User: The target is a DUF952 domain-containing protein from Exiguobacterium, or possibly one domain of it, and the design is an 88-residue minibinder.

Target: MEPVIKIMTEAEYMIALSRGEINEPSLQSEGTIKCCTPQQIGKVVKKSYPGEAVVLVSLHVNRLGQLLHYELDEDGERYPHVYSAIPMTSVKQVQPYGSRDNGTVTYFAFERM

Starting binder: GEEEKEEKEAARMEKVLLPLFKQLSPEQVVPMVGRFIKEGAGSAKKIKQNIKNHKKLKKKHPEYKKVFKKLIKRLKKVLKEAEEEEAQ

The predicted pose of the binder on its target:
């Protein structure tokens, strides 16, 4: 199974951790939480998180089950979408995006698989 | 240089902390940030710099003075623990 990654700012992740789930406005407005594959990380960060410190939140795909669907985007690529809030128990691993020595010293150095 | 790097790091911390302070209580934020810095900083030296940056942000944001005070107190404890571990 291909890995599914939710990209979040450090603050978004810390809020999700405190509340027990990943939930964002798109779930209410569009019915899904858009994620990405590892190959799509760079494109999504550049487009949606320019200049922001983000973390890569890898998900237990088997725990998402029927809530996970790949949908064609305007850019011609298929992106994984989750049709519910994502409980933190479905988070497999969290790591900072980019080099951990490159200004990410403050809050994140998770190195887990 | 060094001042420029410190300013960028403090600005980055600000971008994380302000949304947390707005959405979570001090009782949620202080232990969580303390844990992340303990696990993520990698050295007592980096924890010291982190405390320095929190002190700068405290001065800049008097509306959050109380939560910054609690957080800096927690981080000083984290620093002592890191210094003891490095001494072993």

Where is the site?

Expert: It spans the target's helical residues between E10 and R19, plus loop residues at E52, A53 and between G103 and A109. Every structure and outcome here is a model's prediction, untested by experiment. Each round mutates the best binder so far, called the reference.

User: What do L20A, Q28M, F36Y and K46Q do together?

Expert: L20, in helix 1, packs on target A11, M14 and I15. In helix 2, Q28 grazes target S18 and F36 packs on M14, L17, F108 and F110. K46, in helix 3, has no steady contact. The variant is a poorer predicted binder. Its pose changes, with M28 reaching target Q95 and P96 and Y36 keeping only M14. Lost hydrophobic packing may contribute.

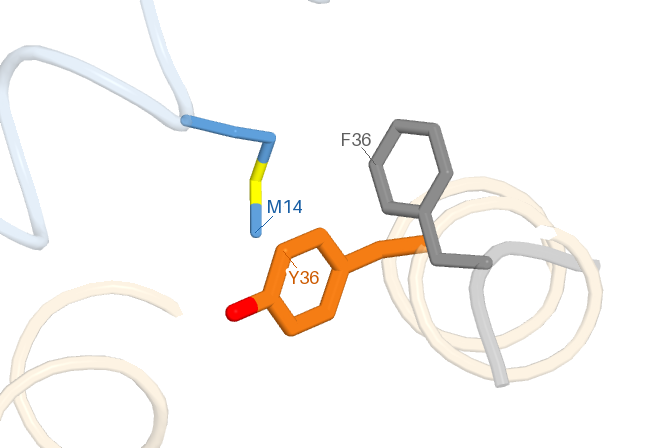
F36Y near target M14, old binder laid onto the new pose, with the old side chain gray, the new orange and target residues blue. In every panel, a dashed line is a polar contact in that particular model; the discussion ignores those that don't recur across predictions.

User: What about V16T?

Expert: V16, in helix 1, rests against target E10, A11 and Y107. Threonine gives a far poorer predicted binder, with no reliable pose. Its hydroxyl may be poorly accommodated in this setting.

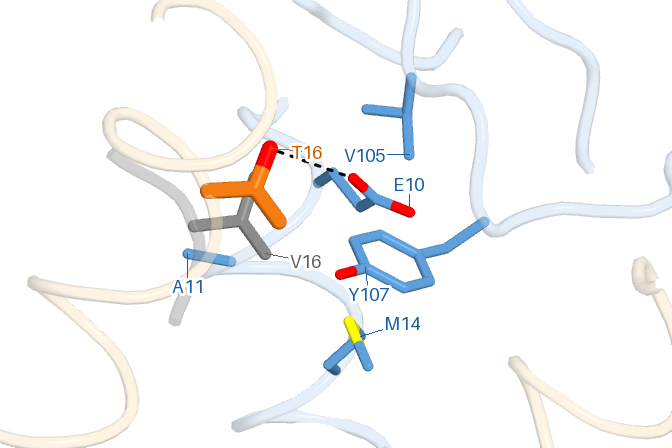
V16T with target E10, A11 and Y107.

User: And V16L, L17A, M32Y and F36W?

Expert: Besides the V16 and F36 contacts, binder L17 brushes target Y107, and M32, in helix 2, lies on M14. This is a far poorer predicted binder, without a dependable placement. Three enlarged side chains could crowd the interface, though none can be singled out.

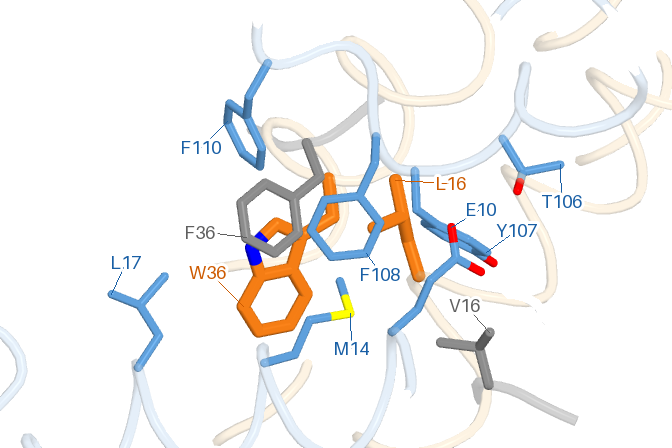
F36W and V16L, laid onto the earlier pose, with target M14, Y107 and F108.

User: How does L17P with E39L fare?

Expert: Binder L17 and E39 only skim target Y107 and A109, respectively. The pair makes a far poorer predicted binder, and no clear pose emerges. Proline lacks a backbone NH and may disrupt helix 1.

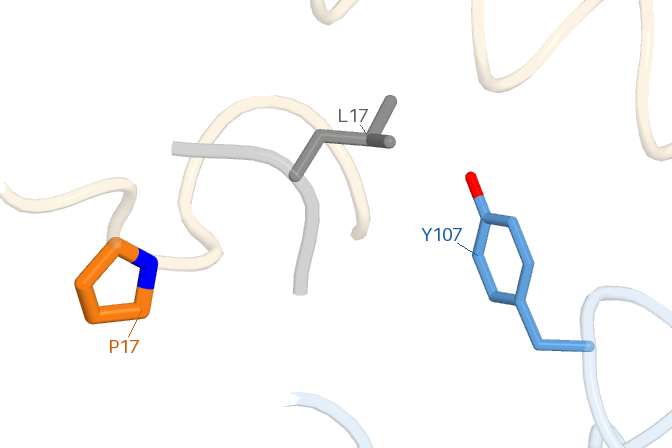
L17P, laid onto the earlier pose, near target Y107.

User: What happens with F36I?

Expert: F36 spans the target's hydrophobic M14, L17, F108 and F110. With isoleucine, the design is a far poorer predicted binder and its position is uncertain. A shorter, branched side chain probably cannot cover the same patch.

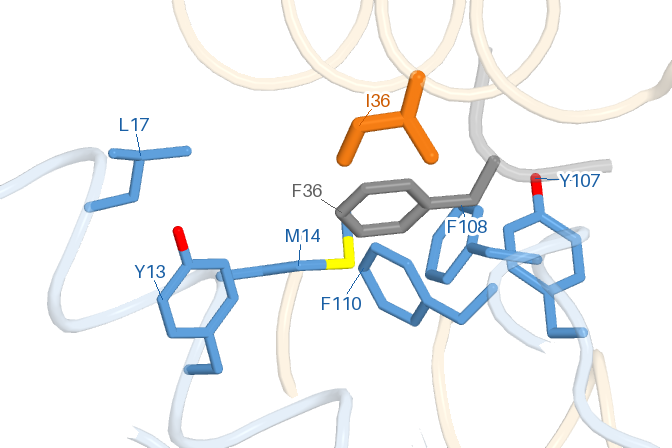
F36I with target M14, L17, F108 and F110.

User: And P19A?

Expert: P19, in helix 1, sits on target A11. A poorer predicted binder results, with no trustworthy pose. Alanine usually suits helices, so this small contact leaves the loss unexplained.

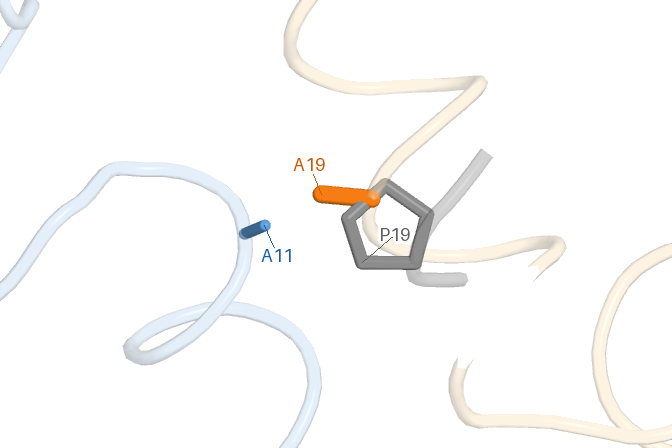
P19A beside target A11.

User: What about K15L with I37A?

Expert: K15, in helix 1, grazes target G51, and I37, in helix 2, grazes Y107. The variant is a far poorer predicted binder, lacking a settled pose. Such faint contacts hardly account for that.

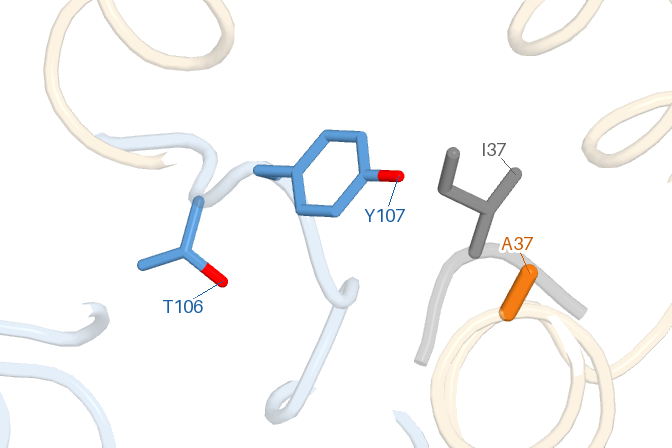
I37A near target T106 and Y107.

User: What does A41G do?

Expert: A41 lies in the loop after helix 2, without steady target contact. Glycine makes a better predicted binder, which becomes the reference. It makes no steady contact either, but may let the loop turn more easily.

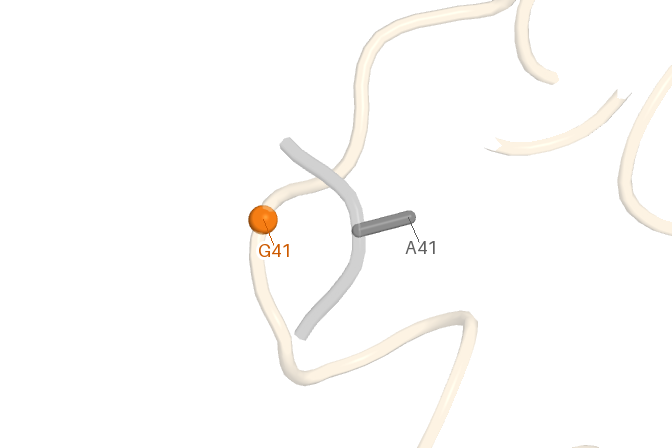
A41G, old binder laid onto the new pose, with no target residue close enough to draw.

User: And R12Q?

Expert: R12, in helix 1, lightly touches target V105, T106 and Y107. The mutation yields a far poorer predicted binder. Q12 packs on V105 while binder F36 loses target F110, suggesting a subtle rearrangement.

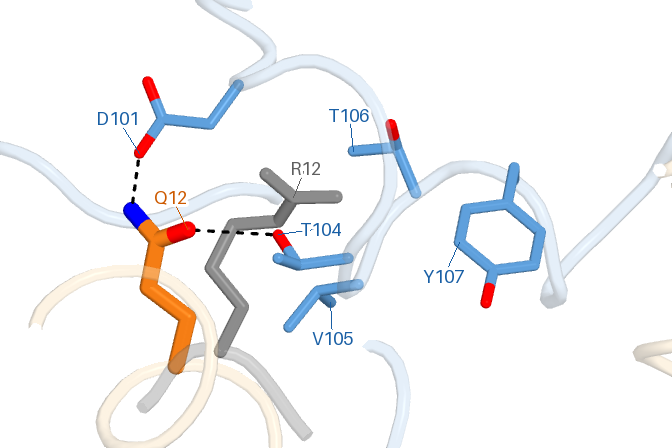
R12Q with target V105, T106 and Y107.

User: What if R12Q comes with Q23E, I37V and G42F?

Expert: R12 skims that same loop. Q23, in helix 1, packs on target I15, I37 now rests on F108, and loop residue G42 has no steady contact. Together they give a better predicted binder and the new reference. F42 covers target Y107, F108 and A109, E23 adds a salt bridge to R19, V37 meets Y107, and Q12 makes only light contacts. The added aromatic packing and charge pairing plausibly help, but neither is isolated.

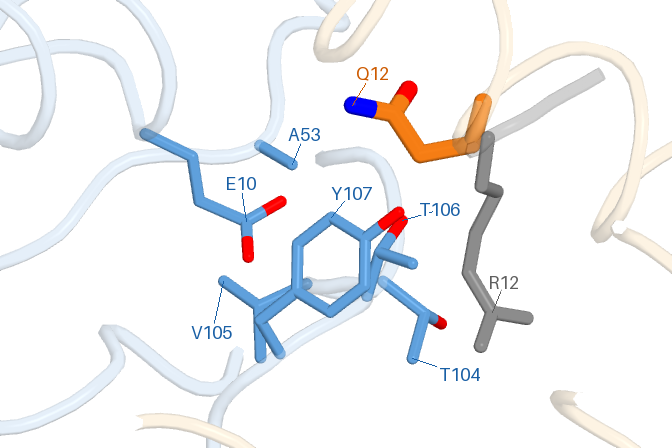
R12Q with target E10, A53, T104 and T106.

User: How does F36I fare on this reference?

Expert: F36 now contacts target Y13, M14, L17, Y107 and F108. Isoleucine again makes a poorer predicted binder. It misses Y13 and L17, and binder F42 loses F108, consistent with the ring's reach mattering.

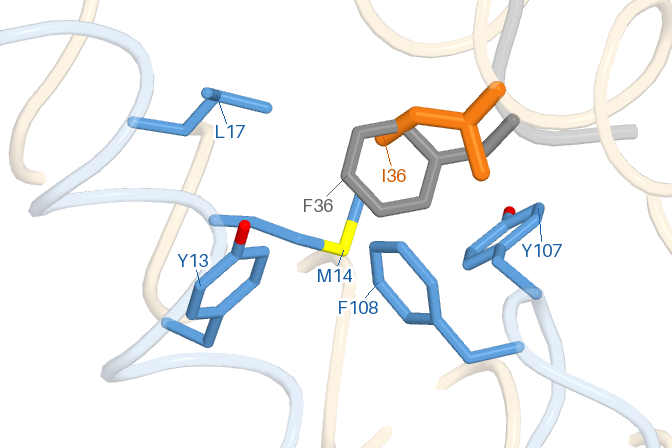
F36I with target Y13, M14, L17, Y107 and F108.

User: And V33M?

Expert: V33, in helix 2, packs against target Y107. Methionine leaves a far poorer predicted binder with no convincing pose, perhaps because a longer side chain lacks room.

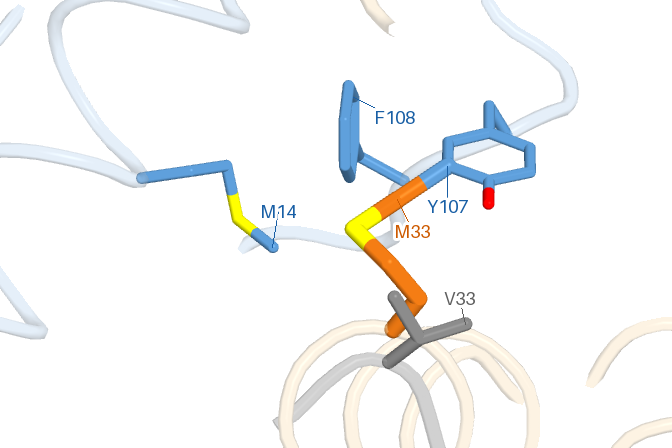
V33M with target M14, Y107 and F108.

User: What about V16T and P19A together?

Expert: V16 still touches target E10, A11 and Y107, and P19 touches A11. Although each hurt the starting design, here they make a better predicted binder, the new reference. T16 keeps valine's packing and hydrogen-bonds to target E10, A19 barely reaches the target, and binder K15 gains a salt bridge to E52. The pairing or the intervening mutations may position that hydroxyl more favorably.

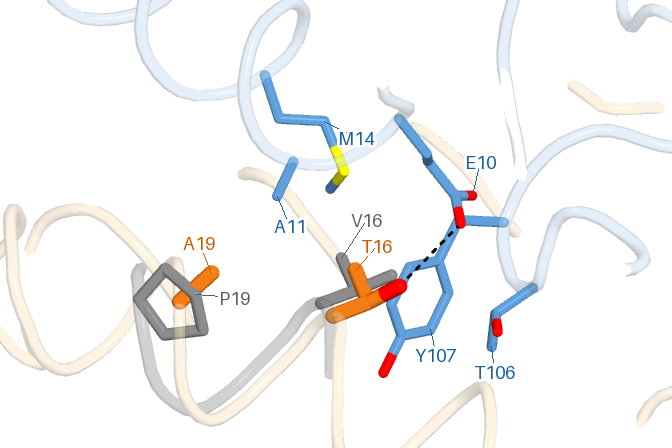
V16T and P19A with target E10, A11 and Y107.

User: What do E23Q and F42G do?

Expert: E23 packs on target I15 and holds R19 through a salt bridge and a backbone hydrogen bond, while F42 covers Y107, F108 and A109. Reverting both produces a far poorer predicted binder. Q23 still hydrogen-bonds to R19, but the charge pairing is gone and G42 has no steady contact. Either loss could matter.

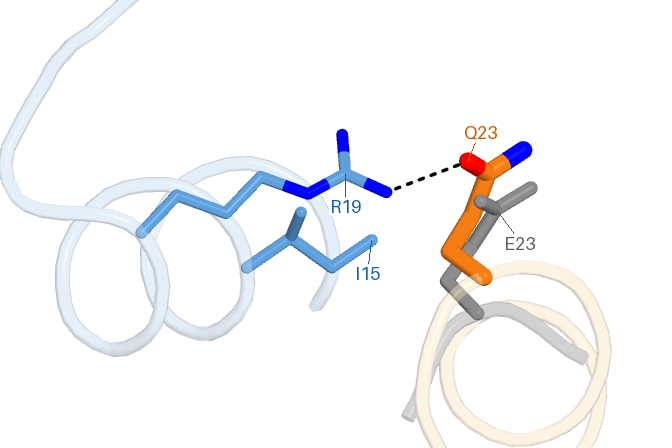
E23Q with target I15 and R19.

User: And K15M with N50E?

Expert: K15 pairs with target E52, and N50, in helix 3, brushes T106 and Y107. This variant is a far poorer predicted binder. The pose shifts, and neither new residue holds a contact. Removing a positive charge and adding a negative one may disfavor the region around E52.

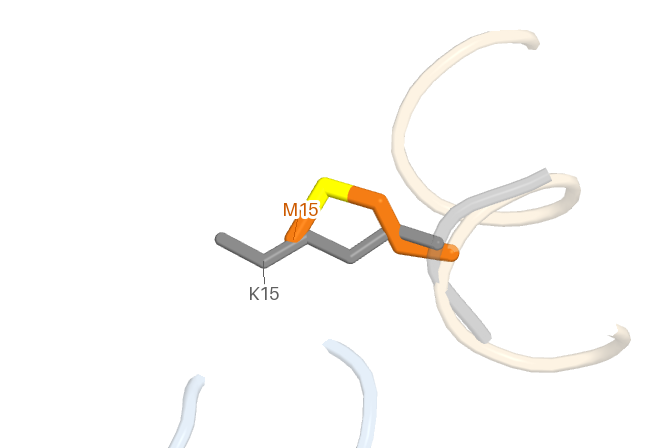
K15M, old binder laid onto the new pose, with no target residue close enough to draw.

User: What about F42M?

Expert: F42 lies across target Y107, F108 and A109. Methionine gives a poorer predicted binder. It retains only A109, and binder V37 loses Y107, so a flexible chain seems not to replace the flat ring.

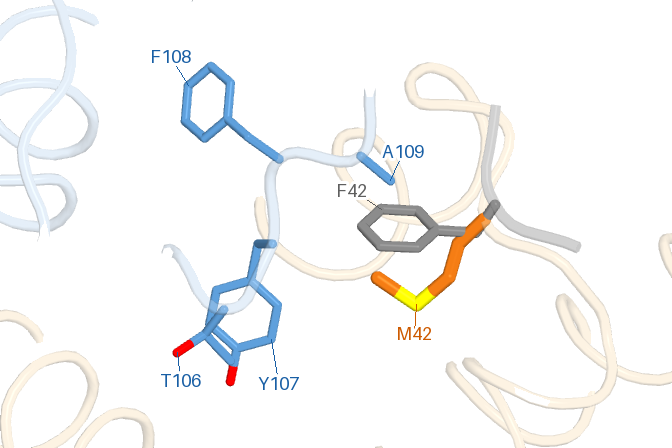
F42M with target Y107, F108 and A109.

User: And F42K with N50L?

Expert: F42 covers that same patch, with N50 just touching target T106 and Y107. The outcome is a poorer predicted binder. K42 keeps only Y107 and L50 grazes T106. Lost ring packing is again a likely contributor.

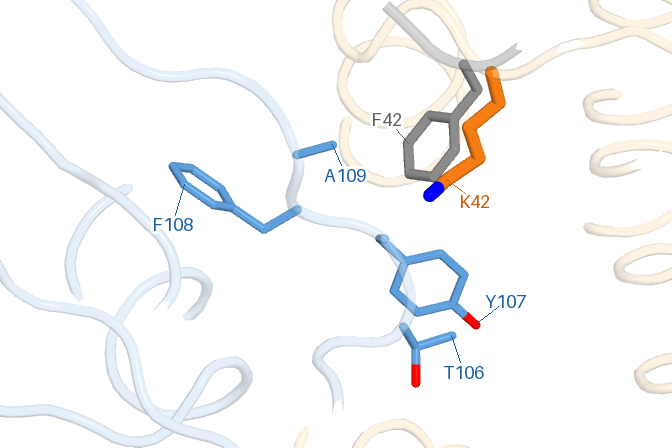
F42K with target Y107, F108 and A109.

User: How do K15H and F36W fare?

Expert: K15 forms the salt bridge to target E52, and F36 contacts Y13, M14, L17, Y107 and F108. The pair is a far poorer predicted binder. H15 barely meets E52, W36 keeps only M14 and Y107, and binder L24 and Q28 lose target S18. Histidine's weaker charge and tryptophan's bulk may both contribute.

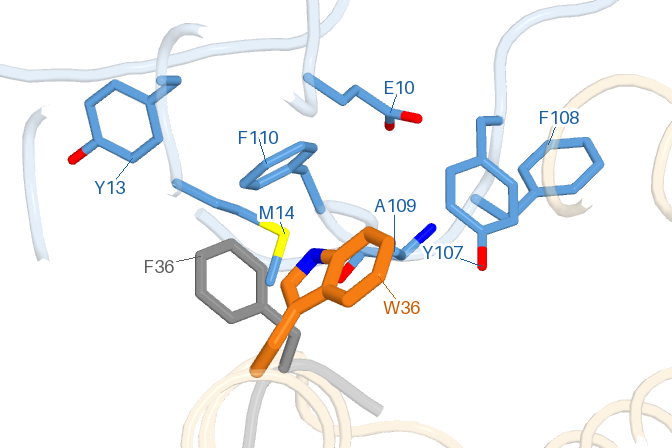
K15H and F36W are tested together, with F36W drawn beside target Y13, M14, Y107 and F108.

User: Which design is best overall?

Expert: The reference carrying R12Q, V16T, P19A, Q23E, I37V, A41G and G42F. It is a far better predicted binder than the start, with a confidently modelled interface.

Final binder: GEEEKEEKEAAQMEKTLLALFKELSPEQVVPMVGRFVKEGGFSAKKIKQNIKNHKKLKKKHPEYKKVFKKLIKRLKKVLKEAEEEEAQ

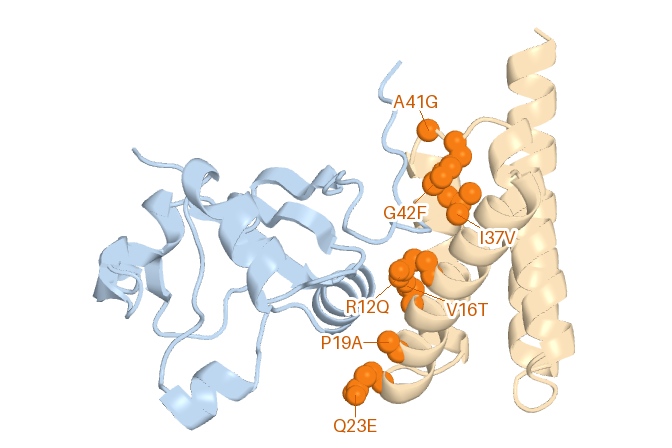
The final complex, target pale blue and binder pale orange, with side chains that differ from the start as orange spheres.

User: What does this target want from a binder?

Expert: The predictions favor a closely fitted hydrophobic center. Phenylalanines at binder positions 36 and 42 cover the target's M14, L17 and Y107 to A109. Compact V33 and V37 sit against target Y107, which also takes a hydrogen bond from binder H54. Binder L20, L24 and M32 pack along the target's helix.

Around that center, they favor matched polar partners: binder K15 for target E52, E23 for R19, and T16 for E10, though these were favored in combinations and threonine depends on context. Glycine suits loop position 41.

They disfavor replacing either phenylalanine with the alternatives tried, lengthening position 33, and combinations that remove the salt bridges or put proline at 17. R12Q, V16T and P19A each hurt alone yet belong to the best design, so a mutation needs judging alongside its neighbors.